User: The target is the cyclophilin-like domain-containing protein from Holdemania filiformis.

Target sequence: MRIQIESETVTILCELNDSQAAADLVVQLPLTIEVENFSTNEKTFYPPEKLDISDAQLANAEKGTLAYYSPWADVVLFYDHFGQGSQLYELGQVIDGIDEIEALSGTITITVSE

Starting antibody Fv, numbered sequentially along each chain: VH: EVQLVQSGAEVKKPGASVKVSCKASGYTFTGGNMYWVRQAPGQGLEWIGEINLYRGKANFNEKFKSRATLTVDTSTSTAYLELSSLRSEDTAVYYCARDRPFDYWGQGTLVTVSS VL: DIQMTQSPSSLSASVGDRVTITCKASQNVKYALAWFQQKPGKAPKGLIYSADTLESGVPSRFSGSGSGTDFTLTISSLQPEDFATYYCQQAYRNTITFGQGTKVEIK

Co-folded model of the target and the binder:
Amino acid sequence: MRIQIESETVTILCELNDSQAAADLVVQLPLTIEVENFSTNEKTFYPPEKLDISDAQLANAEKGTLAYYSPWADVVLFYDHFGQGSQLYELGQVIDGIDEIEALSGTITITVSE
Amino acid sequence: EVQLVQSGAEVKKPGASVKVSCKASGYTFTGGNMYWVRQAPGQGLEWIGEINLYRGKANFNEKFKSRATLTVDTSTSTAYLELSSLRSEDTAVYYCARDRPFDYWGQGTLVTVSS
Amino acid sequence: DIQMTQSPSSLSASVGDRVTITCKASQNVKYALAWFQQKPGKAPKGLIYSADTLESGVPSRFSGSGSGTDFTLTISSLQPEDFATYYCQQAYRNTITFGQGTKVEIK
Repeated sequence: MRIQIESETVTILCELNDSQAAADLVVQLPLTIEVENFSTNEKTFYPPEKLDISDAQLANAEKGTLAYYSPWADVVLFYDHFGQGSQLYELGQVIDGIDEIEALSGTITITVSE
Repeated sequence: EVQLVQSGAEVKKPGASVKVSCKASGYTFTGGNMYWVRQAPGQGLEWIGEINLYRGKANFNEKFKSRATLTVDTSTSTAYLELSSLRSEDTAVYYCARDRPFDYWGQGTLVTVSS
Repeated sequence: DIQMTQSPSSLSASVGDRVTITCKASQNVKYALAWFQQKPGKAPKGLIYSADTLESGVPSRFSGSGSGTDFTLTISSLQPEDFATYYCQQAYRNTITFGQGTKVEIK
């Protein structure tokens, strides 16, 4: 399953894995929502409903990783290295636009991509 | 086992600076973030800031941004908080904590600012 | 800034009582809400994250509920080891703030 994340100037395409968490994100699309920068390596947004991580794998996050941090219930798009952290679960990977992640800001739209 | 061990208590005069250390063991130091929180006597918890342990980049509560410095030394697996221009209201126990949502906490460092 | 207001500021209860502590956020923080327990002279300890998810190793008598602006921590049957101060914490959108704390005293 592929999703598209867009701002006015940036388009990112992600390939999602087959976890329940990824499916739970897809069910909530389309979204128009705010993205925020976190730390020096993350773009984050908050889906309206929590994702089920019962079958999800812990992420080993690097540039282009899409993950879910269950304690804060935010989806994280990494634009630089993070590595492993407790309760950070992989949702998928960026397949196009990886170098534009850091420019993502403000209001974004998230849609299923065919 | 994950452990965060902080430096000992400090007594400082107003206007001085203090540097608190937080040494990590039992996990890879260069991943994730280190958070700093303080607690004044009889009061609640206050977030000071965070530092990415891989990049050494920091983000601060605006209240502390002009006076606080966060650094890391990966060779010793140690994070540091430095707070300058100390005032009596900076008297508190200072904690380091690791990861989101603060899974591991240091034992705390009492900093007393008195004239 | 997002303000977190806890109620009550303190309470006394007997062993076996059901205790309820509330936390109100000044704006919608979604599910980015955690609860901490702190005993005198000790660092805080995490109890609940994502508003309602119990941390590993925390007794099942602790539970959390709510989303958005109104959150509750419940202790279903208070034990002697539960006397402590409890804090809520929001971590929404690059900010971290704590409630002022609720002191629970055991009779």

Expert: All structures and outcomes here come from computation, not from laboratory measurement.

User: What happens with three light-chain mutations: Y to M at position 31, E to L at 55 and A to K at 91?

Expert: Light Y31 rests against target K50, E55 grazes Q87, and A91 contacts W72. The variant is predicted to bind far worse, with no reliable pose. Lysine may crowd W72, but the mutations cannot be judged separately.

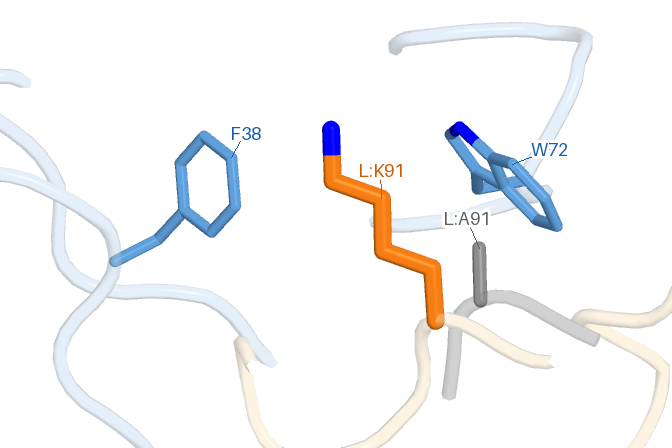
Light A to K at position 91 near target F38 and W72, with the old side chain gray, the new orange and the target blue. The close-ups each come from a single predicted structure, whose polar contacts are dashed; some don't hold up in repeat predictions, and the text doesn't count them.

User: And heavy D to Q at position 103?

Expert: This CDR-H3 aspartate hydrogen-bonds to target S86. Glutamine makes a poorer predicted binder. The pose becomes uncertain, leaving open whether length or lost charge is responsible.

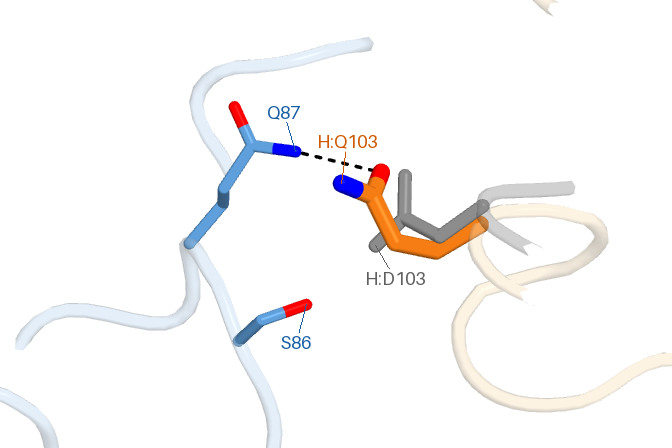
Heavy D to Q at position 103, beside target S86 and Q87.

User: What about light S to T at position 50?

Expert: Light S50, in CDR-L2, nestles against target P71 and hydrogen-bonds with K50 and the backbone of S70 and P71. The mutation is computed to be highly unfavorable. No dependable pose emerges, perhaps because this spot has no room for an added methyl.

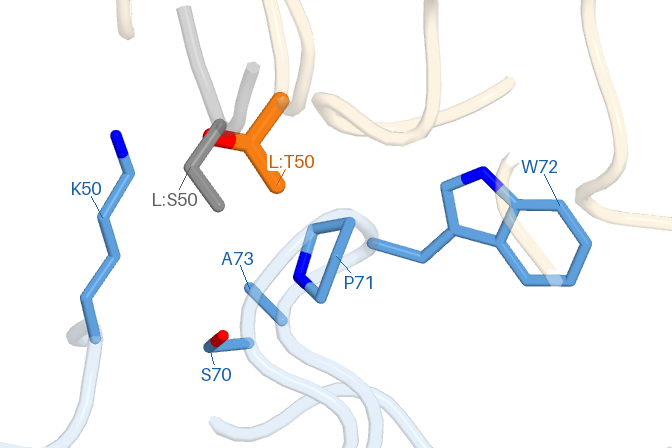
Light S to T at position 50, with target K50, S70 and P71.

User: Suppose we combine heavy R to Y at position 100, heavy P to L at 101 and light A to S at 91.

Expert: Heavy R100 lies against target F38, Y69 and W72 and forms salt bridges with E42 and D74. Heavy P101 touches Y69 and P71, and light A91 touches W72. This variant is far less likely to bind, by the model, and has no settled pose. Tyrosine may suit the acidic pocket poorly, though its effect is not isolated.

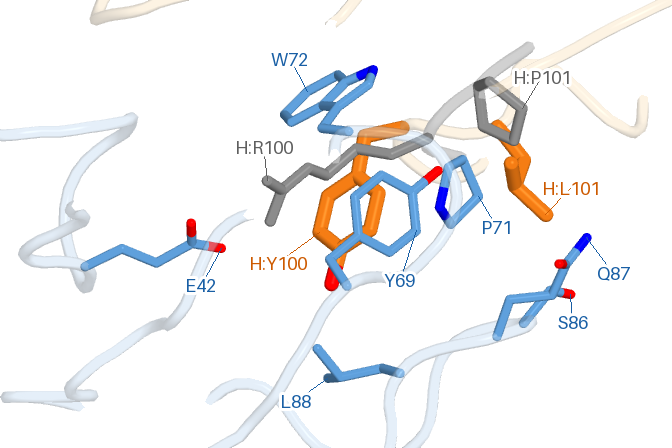
Heavy R to Y at position 100 and P to L at 101, among target E42, Y69, P71 and W72.

User: How does heavy R to S at position 100 fare alone?

Expert: It removes the same arginine from that aromatic, acidic pocket. Predicted binding is about unchanged, so the starting design remains the current lead. Serine touches target Y69 and hydrogen-bonds with it and Q87, which may offset the lost salt bridges.

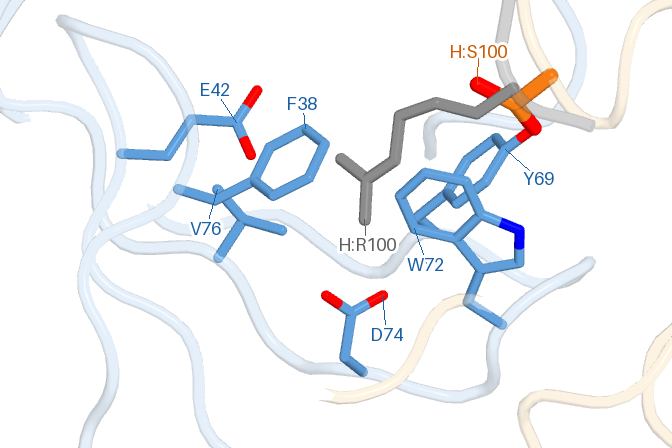
Heavy R to S at position 100, with target F38, E42, Y69 and W72.

User: What about heavy R to K at position 100 with light Y to I at 31?

Expert: The arginine pairs with target E42 and D74, while the tyrosine leans on K50. The variant is a much poorer predicted binder, without a trustworthy pose. Since even serine is tolerated at heavy 100, losing the tyrosine is the likelier cause.

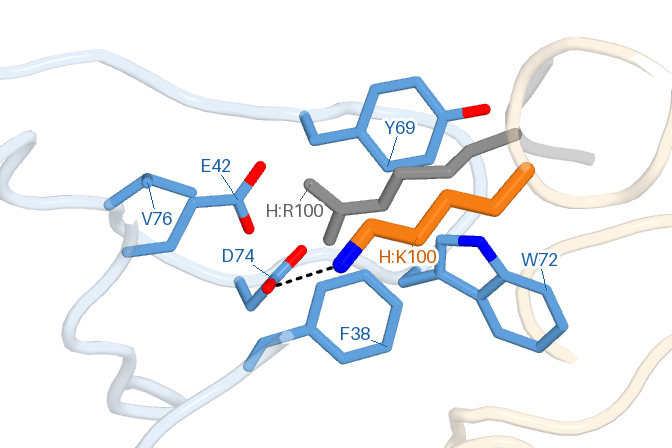
Heavy R to K at position 100, with target E42, Y69, W72 and D74.

User: And heavy D to E at position 103?

Expert: Again, the aspartate's partner is target S86. Glutamate is predicted to bind worse. It keeps the hydrogen bond, and light A32 gains contact with target Y46, so the contacts do not explain the decline. With glutamine also unfavorable, the shorter side chain seems preferred.

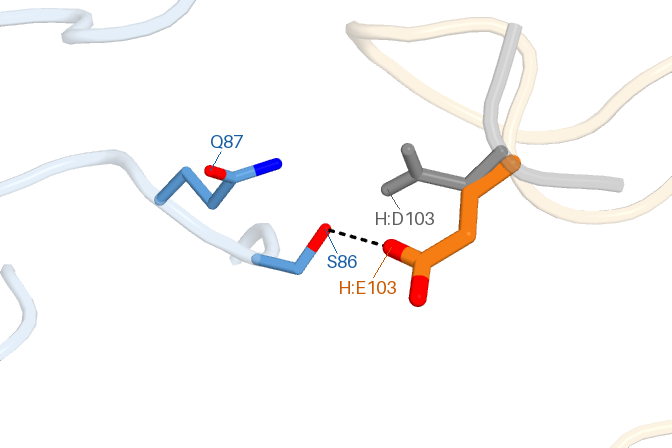
Heavy D to E at position 103, near target S86 and Q87.

User: What do heavy G to D at position 31 and N to E at 33 do?

Expert: In CDR-H1, G31 only brushes target F82, and N33 only brushes S39. The pair is predicted to bind far better and becomes the current lead. D31 sits against target G83 and hydrogen-bonds to H81 and the Q84 backbone. E33 meets F82, while heavy T30 gains a hydrogen bond with H81. Engaging this target loop probably outweighs placing E33 near the like-charged target E42.

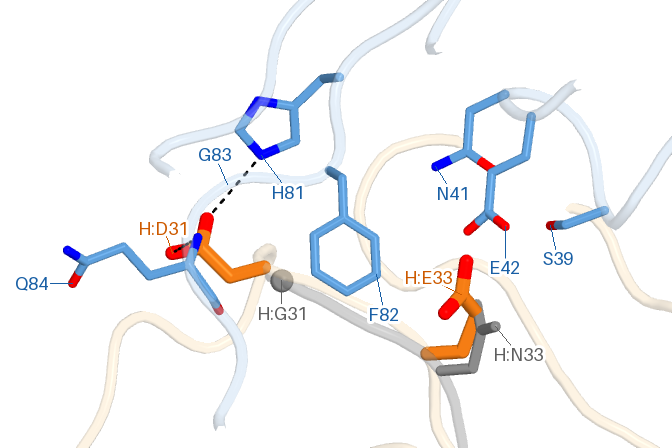
Heavy G to D at position 31 and N to E at 33, with target E42, H81, F82, G83 and Q84.

User: What if we add heavy R to S at position 55, heavy R to K at 100 and light Y to R at 92?

Expert: Heavy R55 forms a salt bridge with target D80, heavy R100 pairs with E42 among the aromatics, and light Y92 touches Y46. The result is a better predicted binder, and all three carry forward. S55 gives up its salt bridge, but K100 keeps the aromatic contacts and E42. Light R92 retains Y46 and adds a salt bridge to E36, while heavy E33 and E50 gain hydrogen bonds to target N41 and S39. The new charge pair may help, though no mutation can take sole credit.

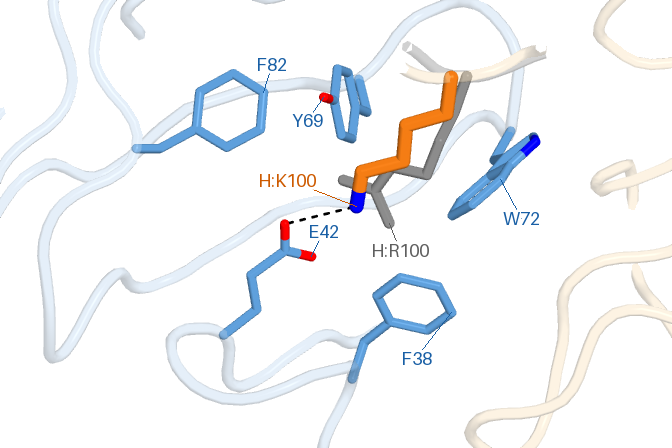
Heavy R to K at position 100, with target F38, E42, Y69 and W72.

User: How about light A to R at position 32?

Expert: This CDR-L1 alanine sits against target W72. Arginine is computed to be strongly unfavorable. It keeps W72, hydrogen-bonds to Y46 and pairs with D74, but the heavy chain loses contacts through N59, P101 and D103. Its bulk probably shifts the antibody.

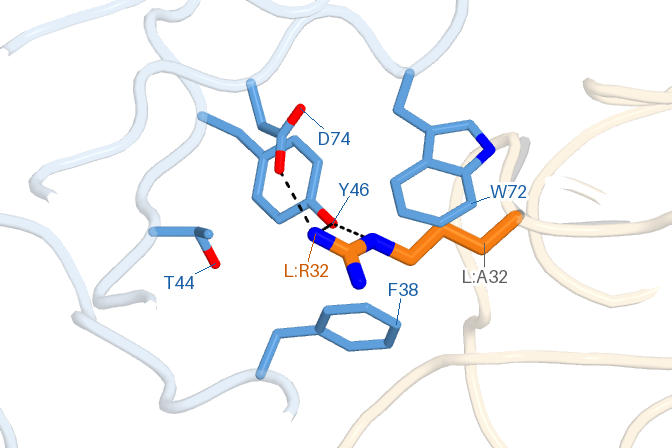
Light A to R at position 32 near target Y46, W72 and D74, with the old binder overlaid on the new pose.

User: And light N to H at position 94?

Expert: In CDR-L3, N94 touches target N37 and F38 and hydrogen-bonds to the S39 backbone. By the model, histidine makes binding much less likely. It keeps only a hydrogen bond, now to the N37 backbone, and heavy N59 loses target S39. A ring seems to fit poorly where the small amide sits.

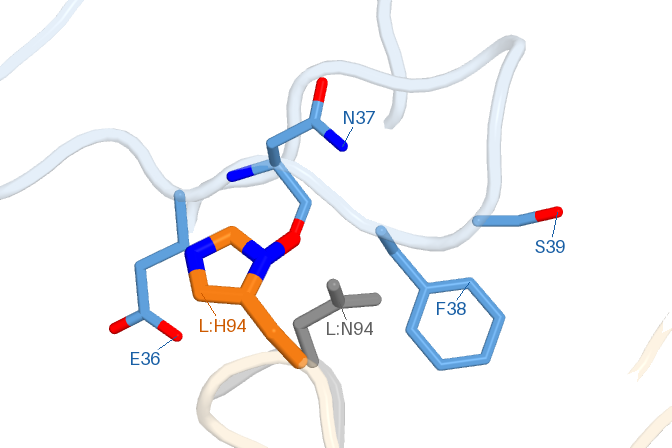
Light N to H at position 94, with target N37, F38 and S39.

User: What about light A to V at position 32, S to K at 50 and D to G at 52?

Expert: Light A32 contacts target W72, S50 hydrogen-bonds with K50 and P71, and D52 forms a salt bridge with K50. This variant is predicted to bind much worse. Valine adds contact with Y46, but glycine drops the salt bridge, and the new lysine lies against target K50. Charge repulsion and crowding could both contribute.

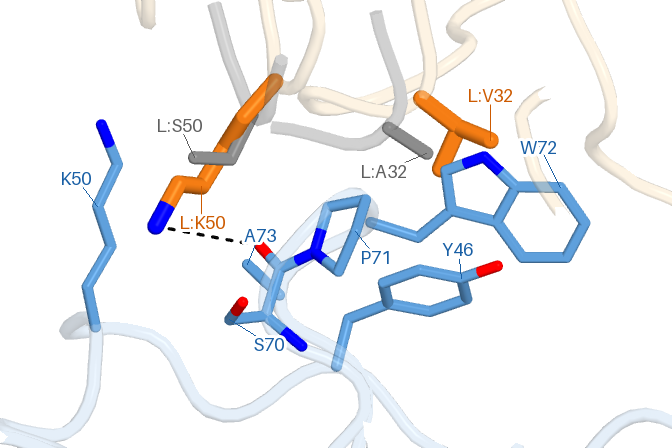
Light S to K at position 50 and A to V at 32, with target Y46, K50, P71 and W72.

User: What does heavy P to L at position 101 do by itself?

Expert: In the current lead, this proline touches only target P71. Leucine is predicted to bind better and is kept. It reaches both Y69 and P71, and fuller hydrophobic cover probably outweighs the hydrogen bonds lost from heavy D103 to target S86 and from light S50 to target K50. Its earlier, unfavorable combination therefore likely reflects the accompanying mutations.

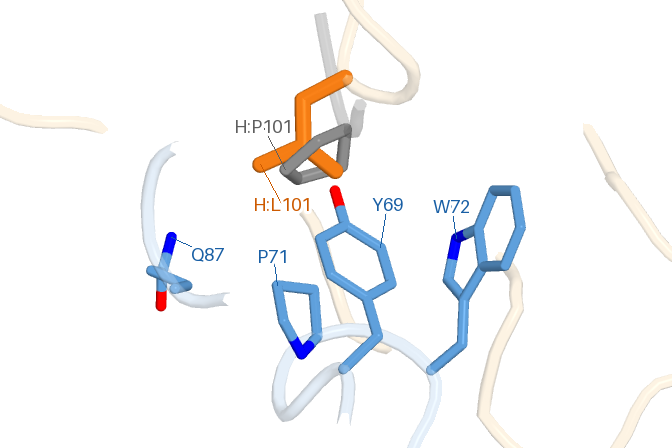
Heavy P to L at position 101, with target Y69 and P71.

User: And light R to K at position 93?

Expert: The arginine holds target E36 through a salt bridge and a backbone hydrogen bond. The mutation is computed to be roughly neutral, so the current lead stays. Lysine preserves both interactions, suggesting either positive residue serves.

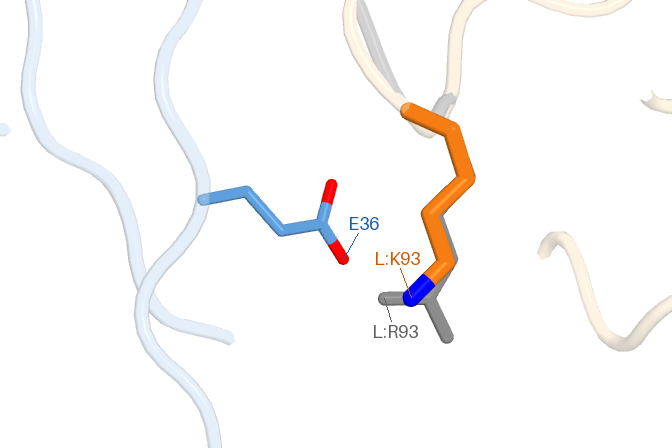
Light R to K at position 93, beside target E36.

User: What about light K to W at position 30, A to F at 91 and N to F at 94?

Expert: Light K30 touches target Y46, A91 touches W72, and N94 engages N37, F38 and S39. The variant is a poorer predicted binder. F91 still meets W72, but W30 and F94 hardly reach the target, and heavy K100 trades F38 for F82. The large rings apparently fit less well, with individual effects unresolved.

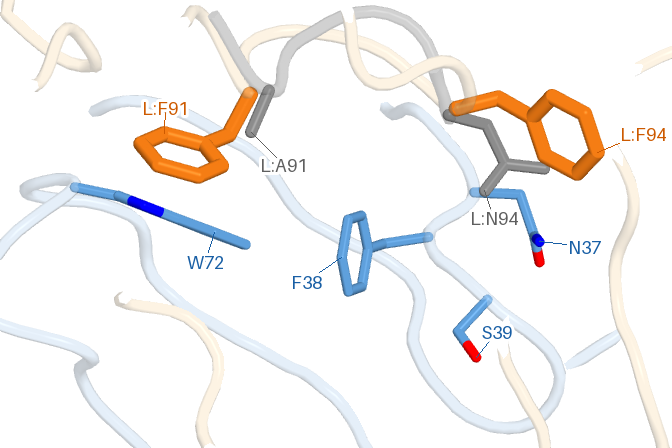
Light A to F at position 91 and N to F at 94, with target N37, F38, S39 and W72.

User: Which design is best overall, and what does this target want?

Expert: The best carries heavy D31, E33, S55, K100 and L101 with light R92. It has a confidently modelled interface and is predicted to bind far better than the start.

Its sequence: VH: EVQLVQSGAEVKKPGASVKVSCKASGYTFTDGEMYWVRQAPGQGLEWIGEINLYSGKANFNEKFKSRATLTVDTSTSTAYLELSSLRSEDTAVYYCARDKLFDYWGQGTLVTVSS VL: DIQMTQSPSSLSASVGDRVTITCKASQNVKYALAWFQQKPGKAPKGLIYSADTLESGVPSRFSGSGSGTDFTLTISSLQPEDFATYYCQQARRNTITFGQGTKVEIK

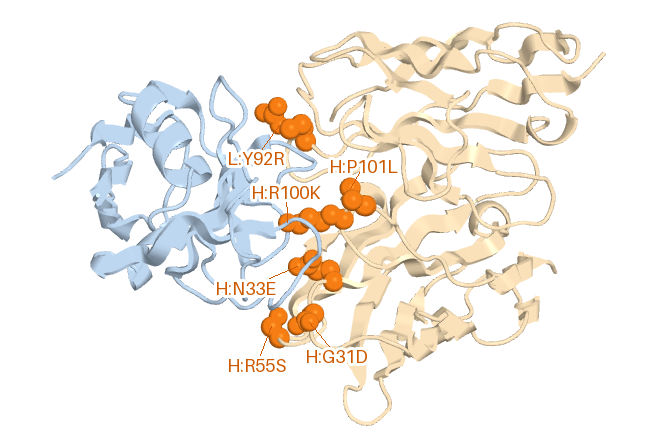
The final complex, with the target pale blue, the binder pale orange and the mutated side chains as orange spheres.

The predictions favor heavy D31 and E33 together against the target's H81 to Q84 loop, and hydrophobic leucine at heavy 101 over Y69 and P71. Heavy 100 accommodates lysine or arginine near target E42, though serine is also tolerated in the starting design. Positive residues at light 92 and 93 suit target E36.

They also favor keeping light A32 and A91 small against target W72, light S50 beside P71, light N94 along N37 to S39, and aspartate at heavy 103. Light Y31 looks worth retaining, although it never changes alone. The main things to avoid are extra bulk at the snug light-chain positions and, more tentatively, positive charge facing target K50.